Q: The target is an RNA polymerase sigma factor 70 region 4 type 2 domain-containing protein from Micrococcaceae.

Target sequence: MTKQSRRSTTDIWAENVSSSTWSDAVRRTLAVADTLNSASADIDGLTTGTAKGRMRAVAHDIRALSEDARTLTVEFIRICVERDYSYNEIGQWLEIDAGTVQRWYLAVKNHLNSSSS

Starting binder: MSEIEEIAEEIEEELAKKLKELKEVVKEFDKASEKGREKIIGKLMRFLPEDAELFALYAILFPDKFDKEFVDVLKKVLRNLQKFFSEEEKKRK

Structure prediction before any mutation:
């Protein structure tokens, strides 16, 4: 018997999503991307131990971005649905089932509606 | 350490395949009109959950092998994502 031991990632995001949560998650992800972009720009000229340190900083920033990836994916789905793309189109691009895309979108939409400002 | 070397070789092969795929997607983004961007961003979003973690692991374990090509591709991916989400953030103001 396979137990569903925890709520899905979508359920967790839906519960934590608010207008400030969306903006904060996007801002954090963009800030990490800016830091990583700045750090990686310096790598072209380095062949020293400093280059090693910068590569490790790049790796840590990539991991931080990857940890925020679900927030970005949910935001991407919302943006695309608002632009009238179908769940099936979005799912093909992300390589996830269209039913999953629909579930993620509706969970976030329902959570945002219930948390009205 | 034959086992560790086998793991490292498997990681390098997988990274080379992913890097080639990402380079093709970045080329598509550079050519895309505004209407085609969502599809291409979706392909890049595929990268973030698993492939970015693989790149980060490789960079930590084998920093001397992490070369300019990896960095250049990662920079372009991140710039494209940053641009897309920044433009959406501005539209919400």
């Amino acid at each position: 018997m396979t137990k569903q031991s925890r709520r899905s990632t979508t359920d967790i995001w839906a519960e934590n999503v608010s207008s400030s949560t969306w903006s904060d998650a996007v801002r954090r992800t963009l800030a990490v991307a800016d830091t990583l972009n700045s750090a990686s720009a310096d790598i072209d000229g380095l062949t020293t131990g400093t280059a090693k340190g910068r590569m490790r900083a790049v790796a840590h920033d990539i991991r931080a971005l990857s940890e925020d990836a679900r927030t970005l994916t949910v935001e991407f789905i919302r943006i695309c649905v608002e632009r009238d793309y179908s769940y099936n189109e979005i799912g093909q691009w992300l390589e996830i089932d269209a039913g999953t895309v629909q579930r993620w979108y509706l969970a976030v939409k329902n959570h945002l509606n219930s948390s009205s400002s | 350490m034959s086992e560790i070397e086998e793991i490292a070789e498997e990681i390098e092969e997988e990274l080379a395949k992913k890097l080639k795929e990402l380079k093709e997607v970045v080329k598509e983004f550079d050519k895309a009109s505004e209407k085609g961007r969502e599809k291409i961003i979706g392909k890049l979003m595929r990268f973030l959950p698993e492939d970015a973690e693989l790149f980060a692991l490789y960079a930590i374990l084998f920093p001397d092998k992490f070369d300019k090509e990896f960095v250049d591709v990662l920079k372009k991916v991140l710039r494209n994502l940053q641009k897309f989400f920044s433009e959406e953030e501005k539209k919400r103001k």

A: All structures and binding outcomes here are computed, not measured.

Q: What is the expected affinity change for the variant with V71A, E88L and K91Y?

A: A predicted decrease. In the starting binder's third helix, Val71 touches target Ser40, Glu88 forms a salt bridge with target Arg83, and Lys91 lies near that same positive charge. The variant has no reliable pose. Losing the bridge may matter, but the substitutions cannot be judged separately.

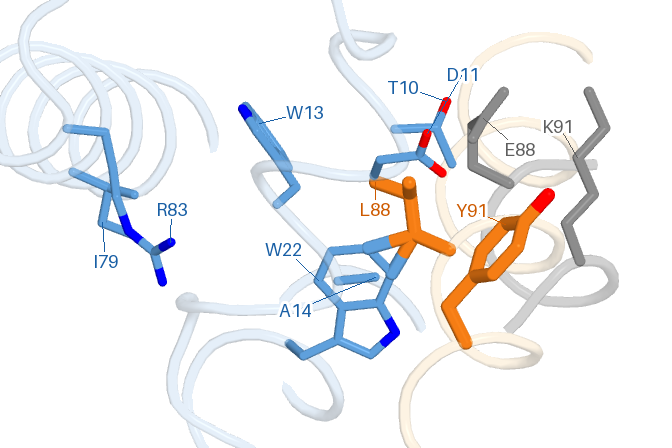
E88L and K91Y near target Ile79 and Arg83, with old side chains gray, new ones orange and target residues blue. Here and below, any dashes link polar atoms that lie close in one sampled model; some don't hold up in repeat predictions, and the text doesn't count them.

Q: Would you expect K43H to loosen the binder's hold?

A: Yes, the predicted hold loosens. Lys43, in the binder's second helix, only grazes target Trp93, yet with histidine the complex cannot be modelled confidently. So slight a contact does not explain the result.

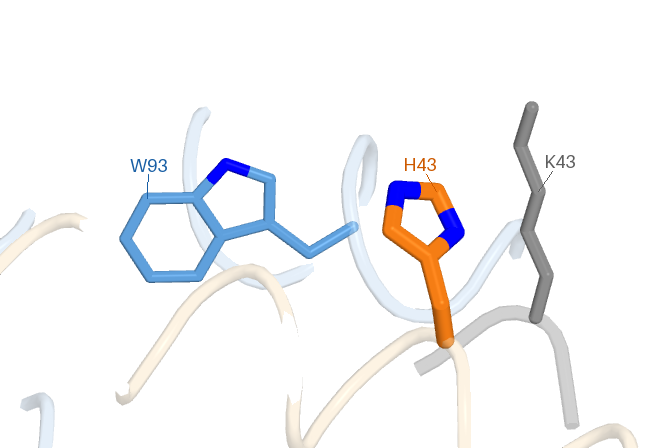
K43H beside target Trp93.

Q: Is the effect of Q82H on affinity positive, negative or null?

A: Essentially null, as modelled. Binder Gln82 rests against target Leu30, and histidine keeps that contact while adding Val26. The extra contact brings no evident gain, so the start remains the baseline.

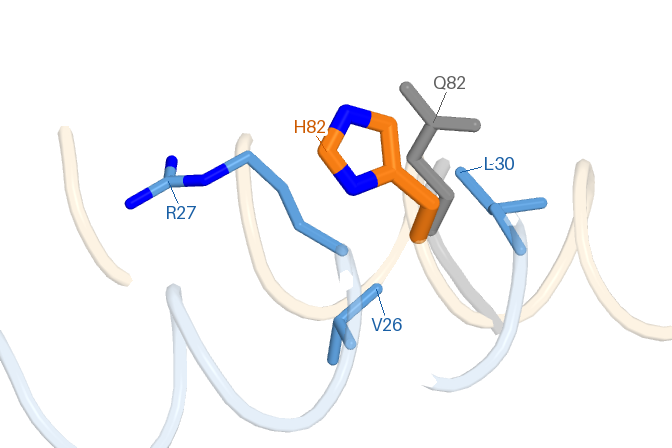
Q82H near target Val26, Arg27 and Leu30, with the old binder laid onto the new pose.

Q: Does E38K raise, lower or preserve binding?

A: It lowers predicted binding. Glu38, in the binder's second helix, sits among target Cys80, Arg83, Tyr85 and Trp93, with a salt bridge to the arginine and a hydrogen bond to the tyrosine. Lysine yields no dependable pose, plausibly because its positive charge is repelled by Arg83.

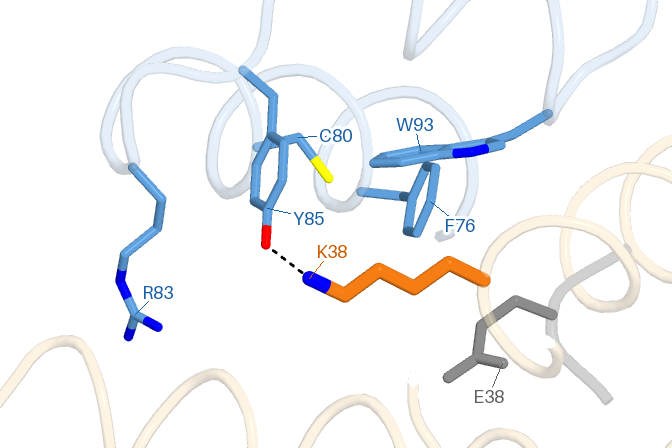
E38K among target Phe76, Cys80, Arg83, Tyr85 and Trp93.

Q: What affinity change is expected from I41L, P63Y and D72N?

A: A predicted decrease. Binder Ile41 leans on target Phe76, loop residue Pro63 brushes target Lys52, and binder Asp72 has no lasting partner. The variant's placement is uncertain. Altered packing or loop shape could be responsible, but neither is isolated.

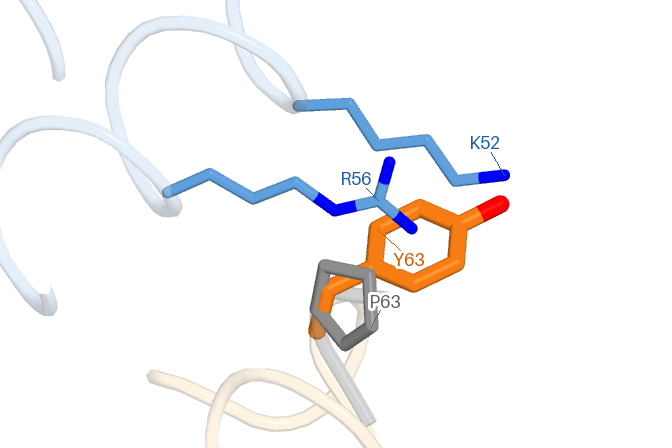
P63Y near target Lys52 and Arg56, with the variant laid onto the earlier design's pose.

Q: Would K27D with K68P loosen the hold?

A: Yes, in the prediction, and no convincing pose emerges. Neither binder lysine, in the first and third helices respectively, touches the target consistently, so contacts offer no explanation. Proline might disturb the third helix.

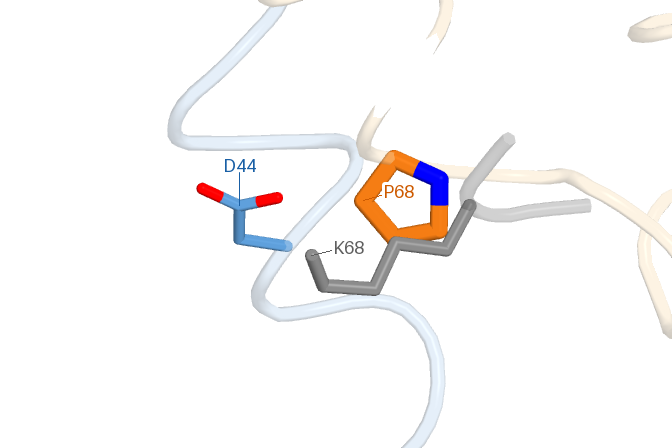
K68P near target Asp44.

Q: Is the effect of P49M positive, negative or null?

A: Positive in the model, making this the new baseline. Pro49, in the binder's second helix, touches target Ala69 and makes a backbone hydrogen bond to Ser66. Methionine reaches across target Ala69, Arg70 and Thr73, and binder Met45 now meets Ala69 too. The broader packing seems to outweigh lost hydrogen bonding, including that from binder Arg46 to the backbone of target Trp93.

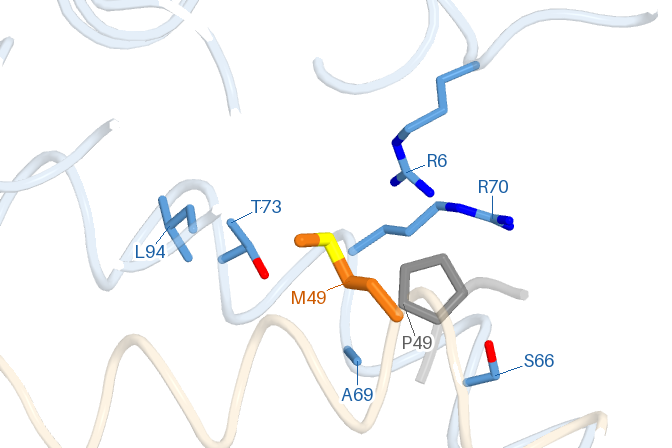
P49M beside target Ser66, Ala69, Arg70 and Thr73.

Q: Do E38Y and R46W raise, lower or preserve binding?

A: They roughly preserve predicted binding, and are not kept. Binder Tyr38 retains the glutamate's neighbours but trades its salt bridge with target Arg83 for a hydrogen bond. Binder Trp46 still touches target Glu95, without the arginine's salt bridge. A new bridge from binder Lys35 to target Glu89 may compensate.

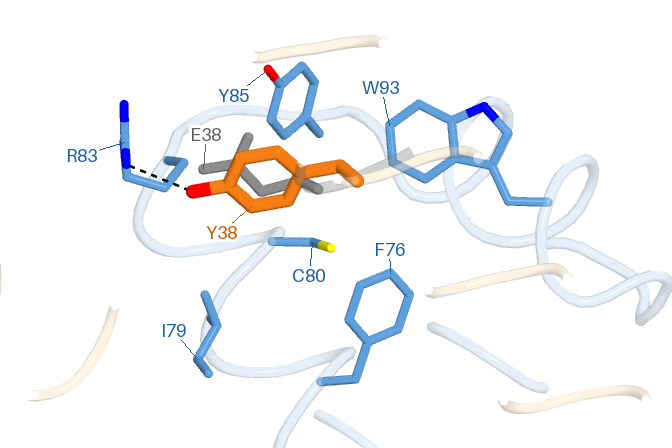
E38Y among target Cys80, Arg83, Tyr85 and Trp93.

Q: What affinity change is expected for L48I?

A: A predicted decrease. Binder Leu48 contacts target Leu65 and Ala69, with a backbone hydrogen bond to Ser66. Isoleucine keeps only Ala69, and neighbouring binder Met49 loses its own contact with that alanine. Branching closer to the backbone apparently fits less well, even at the same size.

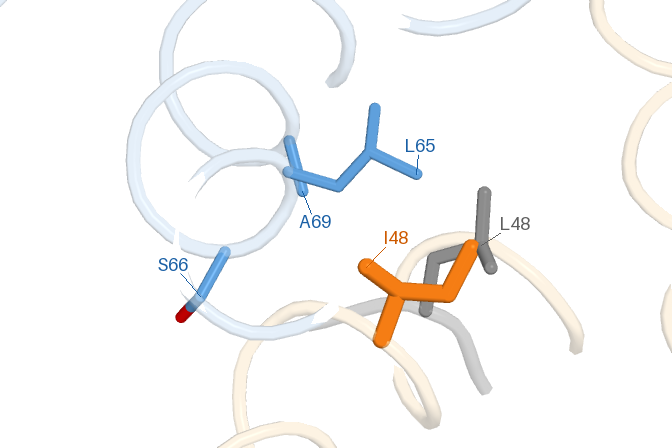
L48I facing target Leu65, Ser66 and Ala69.

Q: Would you expect K39Y with F85D to loosen the hold?

A: Yes, the predicted hold loosens greatly, leaving no trustworthy pose. Binder Lys39 lies against target Trp93, while binder Phe85 nestles among target Trp22, Val26, Leu72, Glu75, Phe76 and Ile79. Putting a small, negative side chain into that mostly hydrophobic patch is the likelier cause, though K39Y may contribute.

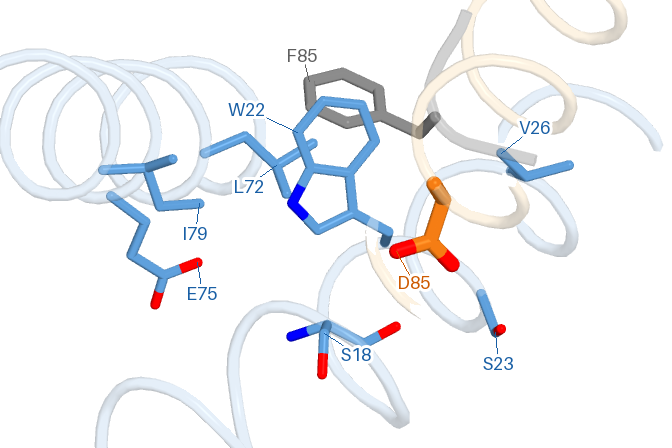
F85D among target Trp22, Val26, Leu72, Glu75 and Ile79.

Q: Is the combined effect of M45L, K75R and K91R positive, negative or null?

A: Positive by prediction, and all are carried forward. Binder Met45 touches target Ala69, Leu72 and Thr73, whereas leucine settles against Leu72 and Phe76. Binder Lys75 simply touches target Asn37, while arginine adds Leu36 and hydrogen bonds to Asn37 and Ser40. Binder Arg91 stays near the like charge of target Arg83. The new packing and hydrogen bonds could both help.

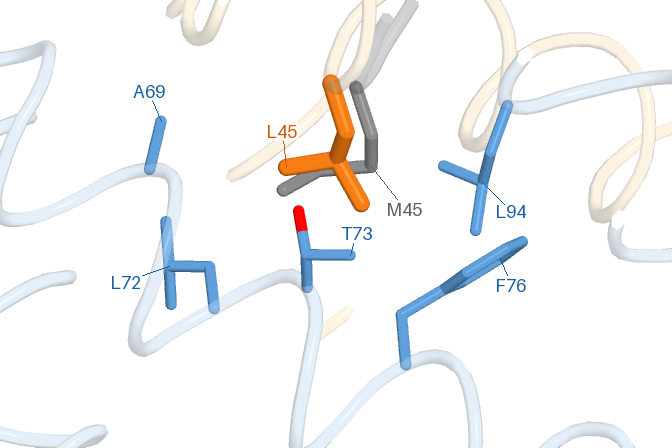
M45L near target Ala69, Leu72, Thr73 and Phe76.

Q: Do E38V, L45W and A52V raise, lower or preserve binding?

A: They lower it in the model. Binder Val38 gives up the polar bonds to target Arg83 and Tyr85. Binder Trp45 gains hydrogen bonds to target Ala69 and Thr73, and binder Val52 reaches target Ile62 and Ser66. However, both Trp45 and binder Phe85 lose touch with target Phe76, suggesting that the added bulk disturbs the fit there.

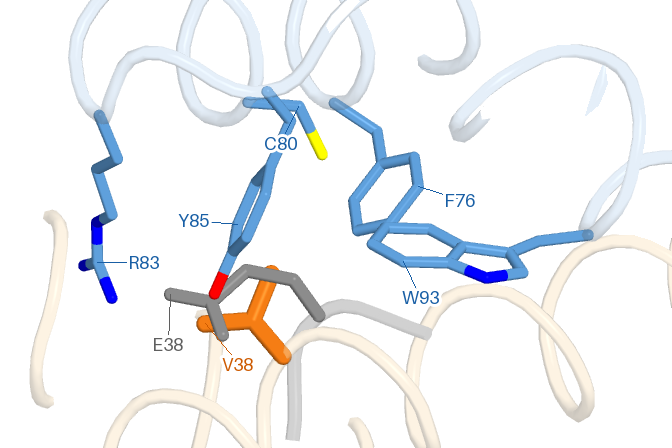
E38V among target Phe76, Arg83, Tyr85 and Trp93.

Q: What affinity change is expected from A52V, A56K and E88P?

A: None to speak of is predicted, so the baseline stands. Binder Val52 meets target Ile62 more fully than alanine does, while binder Lys56 brings a positive charge near target Arg63. Binder Pro88 loses the contact with target Ile79 and the bridge to Arg83, but binder Arg91 and Arg92 no longer sit near like charges. Gains and losses may cancel.

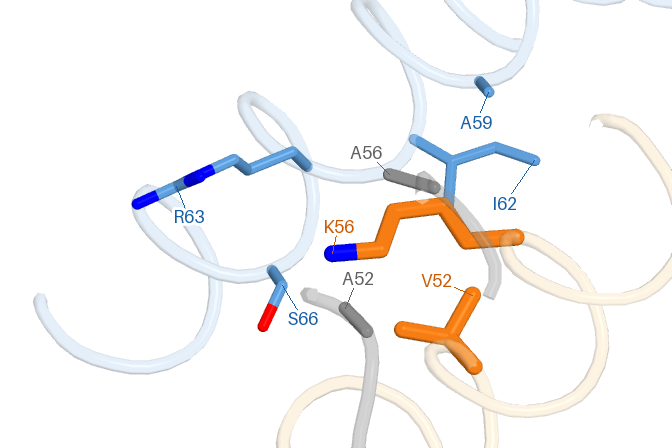
A56K and A52V near target Ala59, Ile62, Arg63 and Ser66.

Q: Would L45I with M49P loosen the hold?

A: Yes, sharply in the prediction, with no reliable placement. Restoring proline removes the binder methionine that spans target Ala69, Arg70 and Thr73. Isoleucine also reshapes the side chain facing target Leu72 and Phe76. The reversal probably costs something, but its share is unknown.

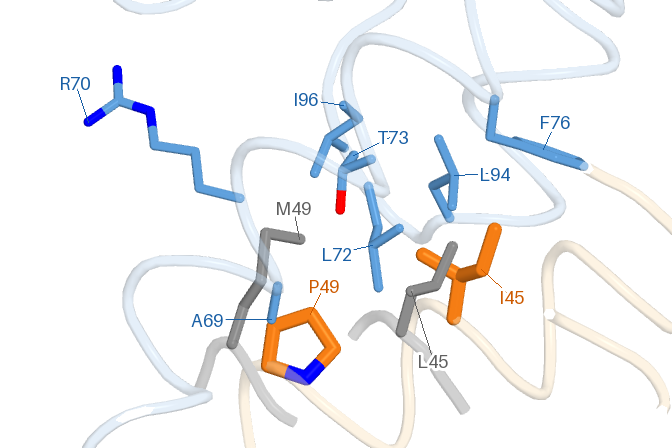
L45I and M49P beside target Ala69, Arg70, Leu72, Thr73 and Phe76.

Q: Is the effect of E38R, F84I and R92N positive, negative or null?

A: Negative, as computed. Binder Arg38 keeps its aromatic neighbours but faces target Arg83 with a like charge. Binder Phe84 covers target Phe76 and Ile79, whereas isoleucine only skims Ile79. Binder Asn92 loses the salt bridge to target Glu82. Any of these could hurt, and the charge clash echoes E38K.

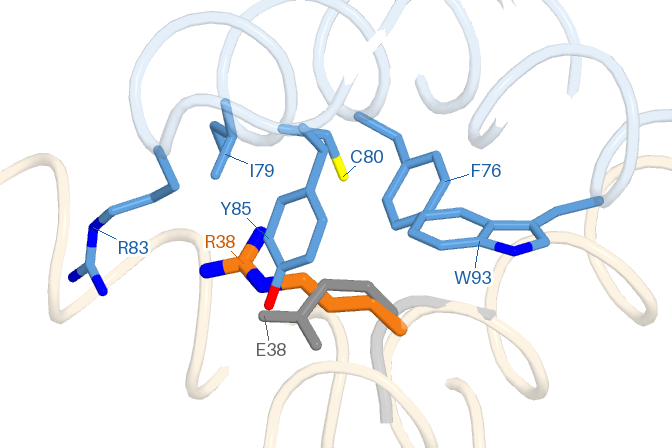
E38R among target Phe76, Cys80, Arg83, Tyr85 and Trp93.

Q: Do E38P and L78A raise, lower or preserve binding?

A: They raise predicted binding greatly and give a new baseline. Binder Pro38 sits against target Phe76, Tyr85 and Trp93 without the glutamate's polar bonds. Binder Leu78 touches target Thr29, Val32, Ala33 and Leu65, while alanine meets Thr29 and Leu30. Target Arg70 gains a backbone hydrogen bond from binder Met49 and a salt bridge with binder Glu50. The compact side chains may let the helices seat better, though neither substitution can be credited alone.

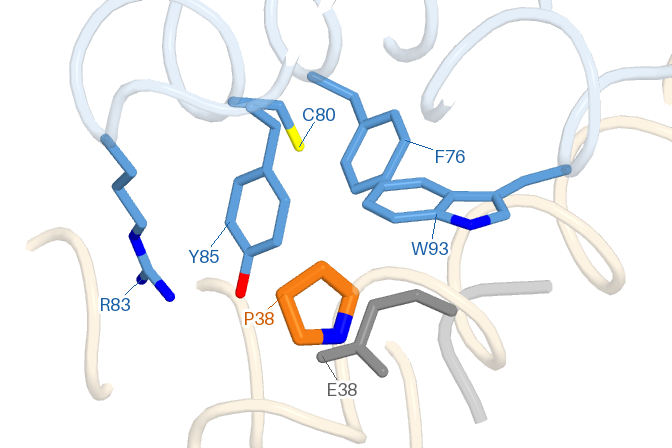
E38P among target Phe76, Tyr85 and Trp93.

Q: What affinity change is expected for L45Y?

A: A large predicted decrease. Binder Leu45 fits against target Leu72, Thr73 and Phe76, and tyrosine loses Thr73. Binder Pro38 also parts from target Phe76, while binder Met49 loses target Trp104 and its hydrogen bond to Arg70. The larger, polar-tipped ring probably shifts the second helix.

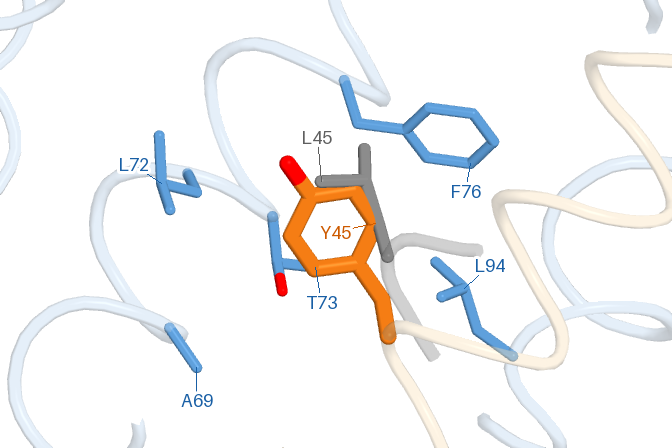
L45Y near target Leu72, Thr73 and Phe76.

Q: Which design comes out best overall?

A: The one from the E38P and L78A round, which also carries P49M, M45L, K75R and K91R. It is predicted to bind far better than the start, with a confidently modelled interface.

Its sequence: MSEIEEIAEEIEEELAKKLKELKEVVKEFDKASEKGRPKIIGKLLRFLMEDAELFALYAILFPDKFDKEFVDVLRKVARNLQKFFSEEEKRRK

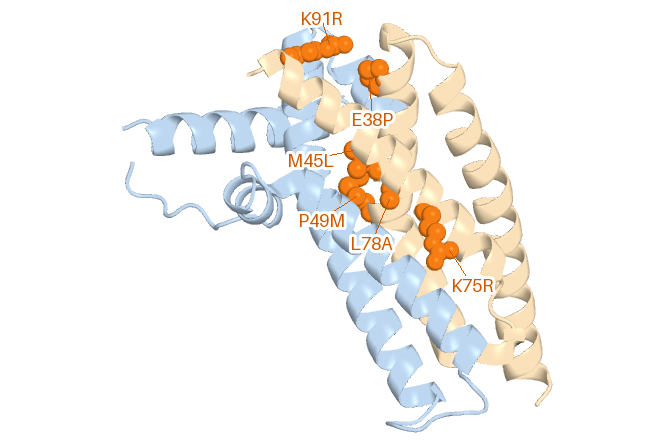
The whole final complex, with the target pale blue, the binder pale orange and side chains that differ from the start as orange spheres.

Q: What does this target want from a binder?

A: The predictions favor well-fitted hydrophobic side chains along the binder's second and third helices. On the second, that means leucine at 45 against target Leu72 and Phe76, leucine at 48 against Leu65 and Ala69, and methionine at 49 reaching Arg70 and Thr73. On the third, the best design keeps Phe84 and Phe85 around target Phe76, and only variants with other changes test their removal.

Compact Pro38 and Ala78 are favored as a pair. Salt bridges accompany this packing, from binder Arg46, Glu50, Arg75, Glu88 and Arg92 to target Glu95, Arg70, Asp34, Arg83 and Glu82 respectively, though their individual worth is unproven.

The predictions argue against positive charge at binder position 38, large aromatic rings at 45, isoleucine at 48 and, less directly, aspartate at 85. They favor side chains that fit without displacing their neighbours' contacts.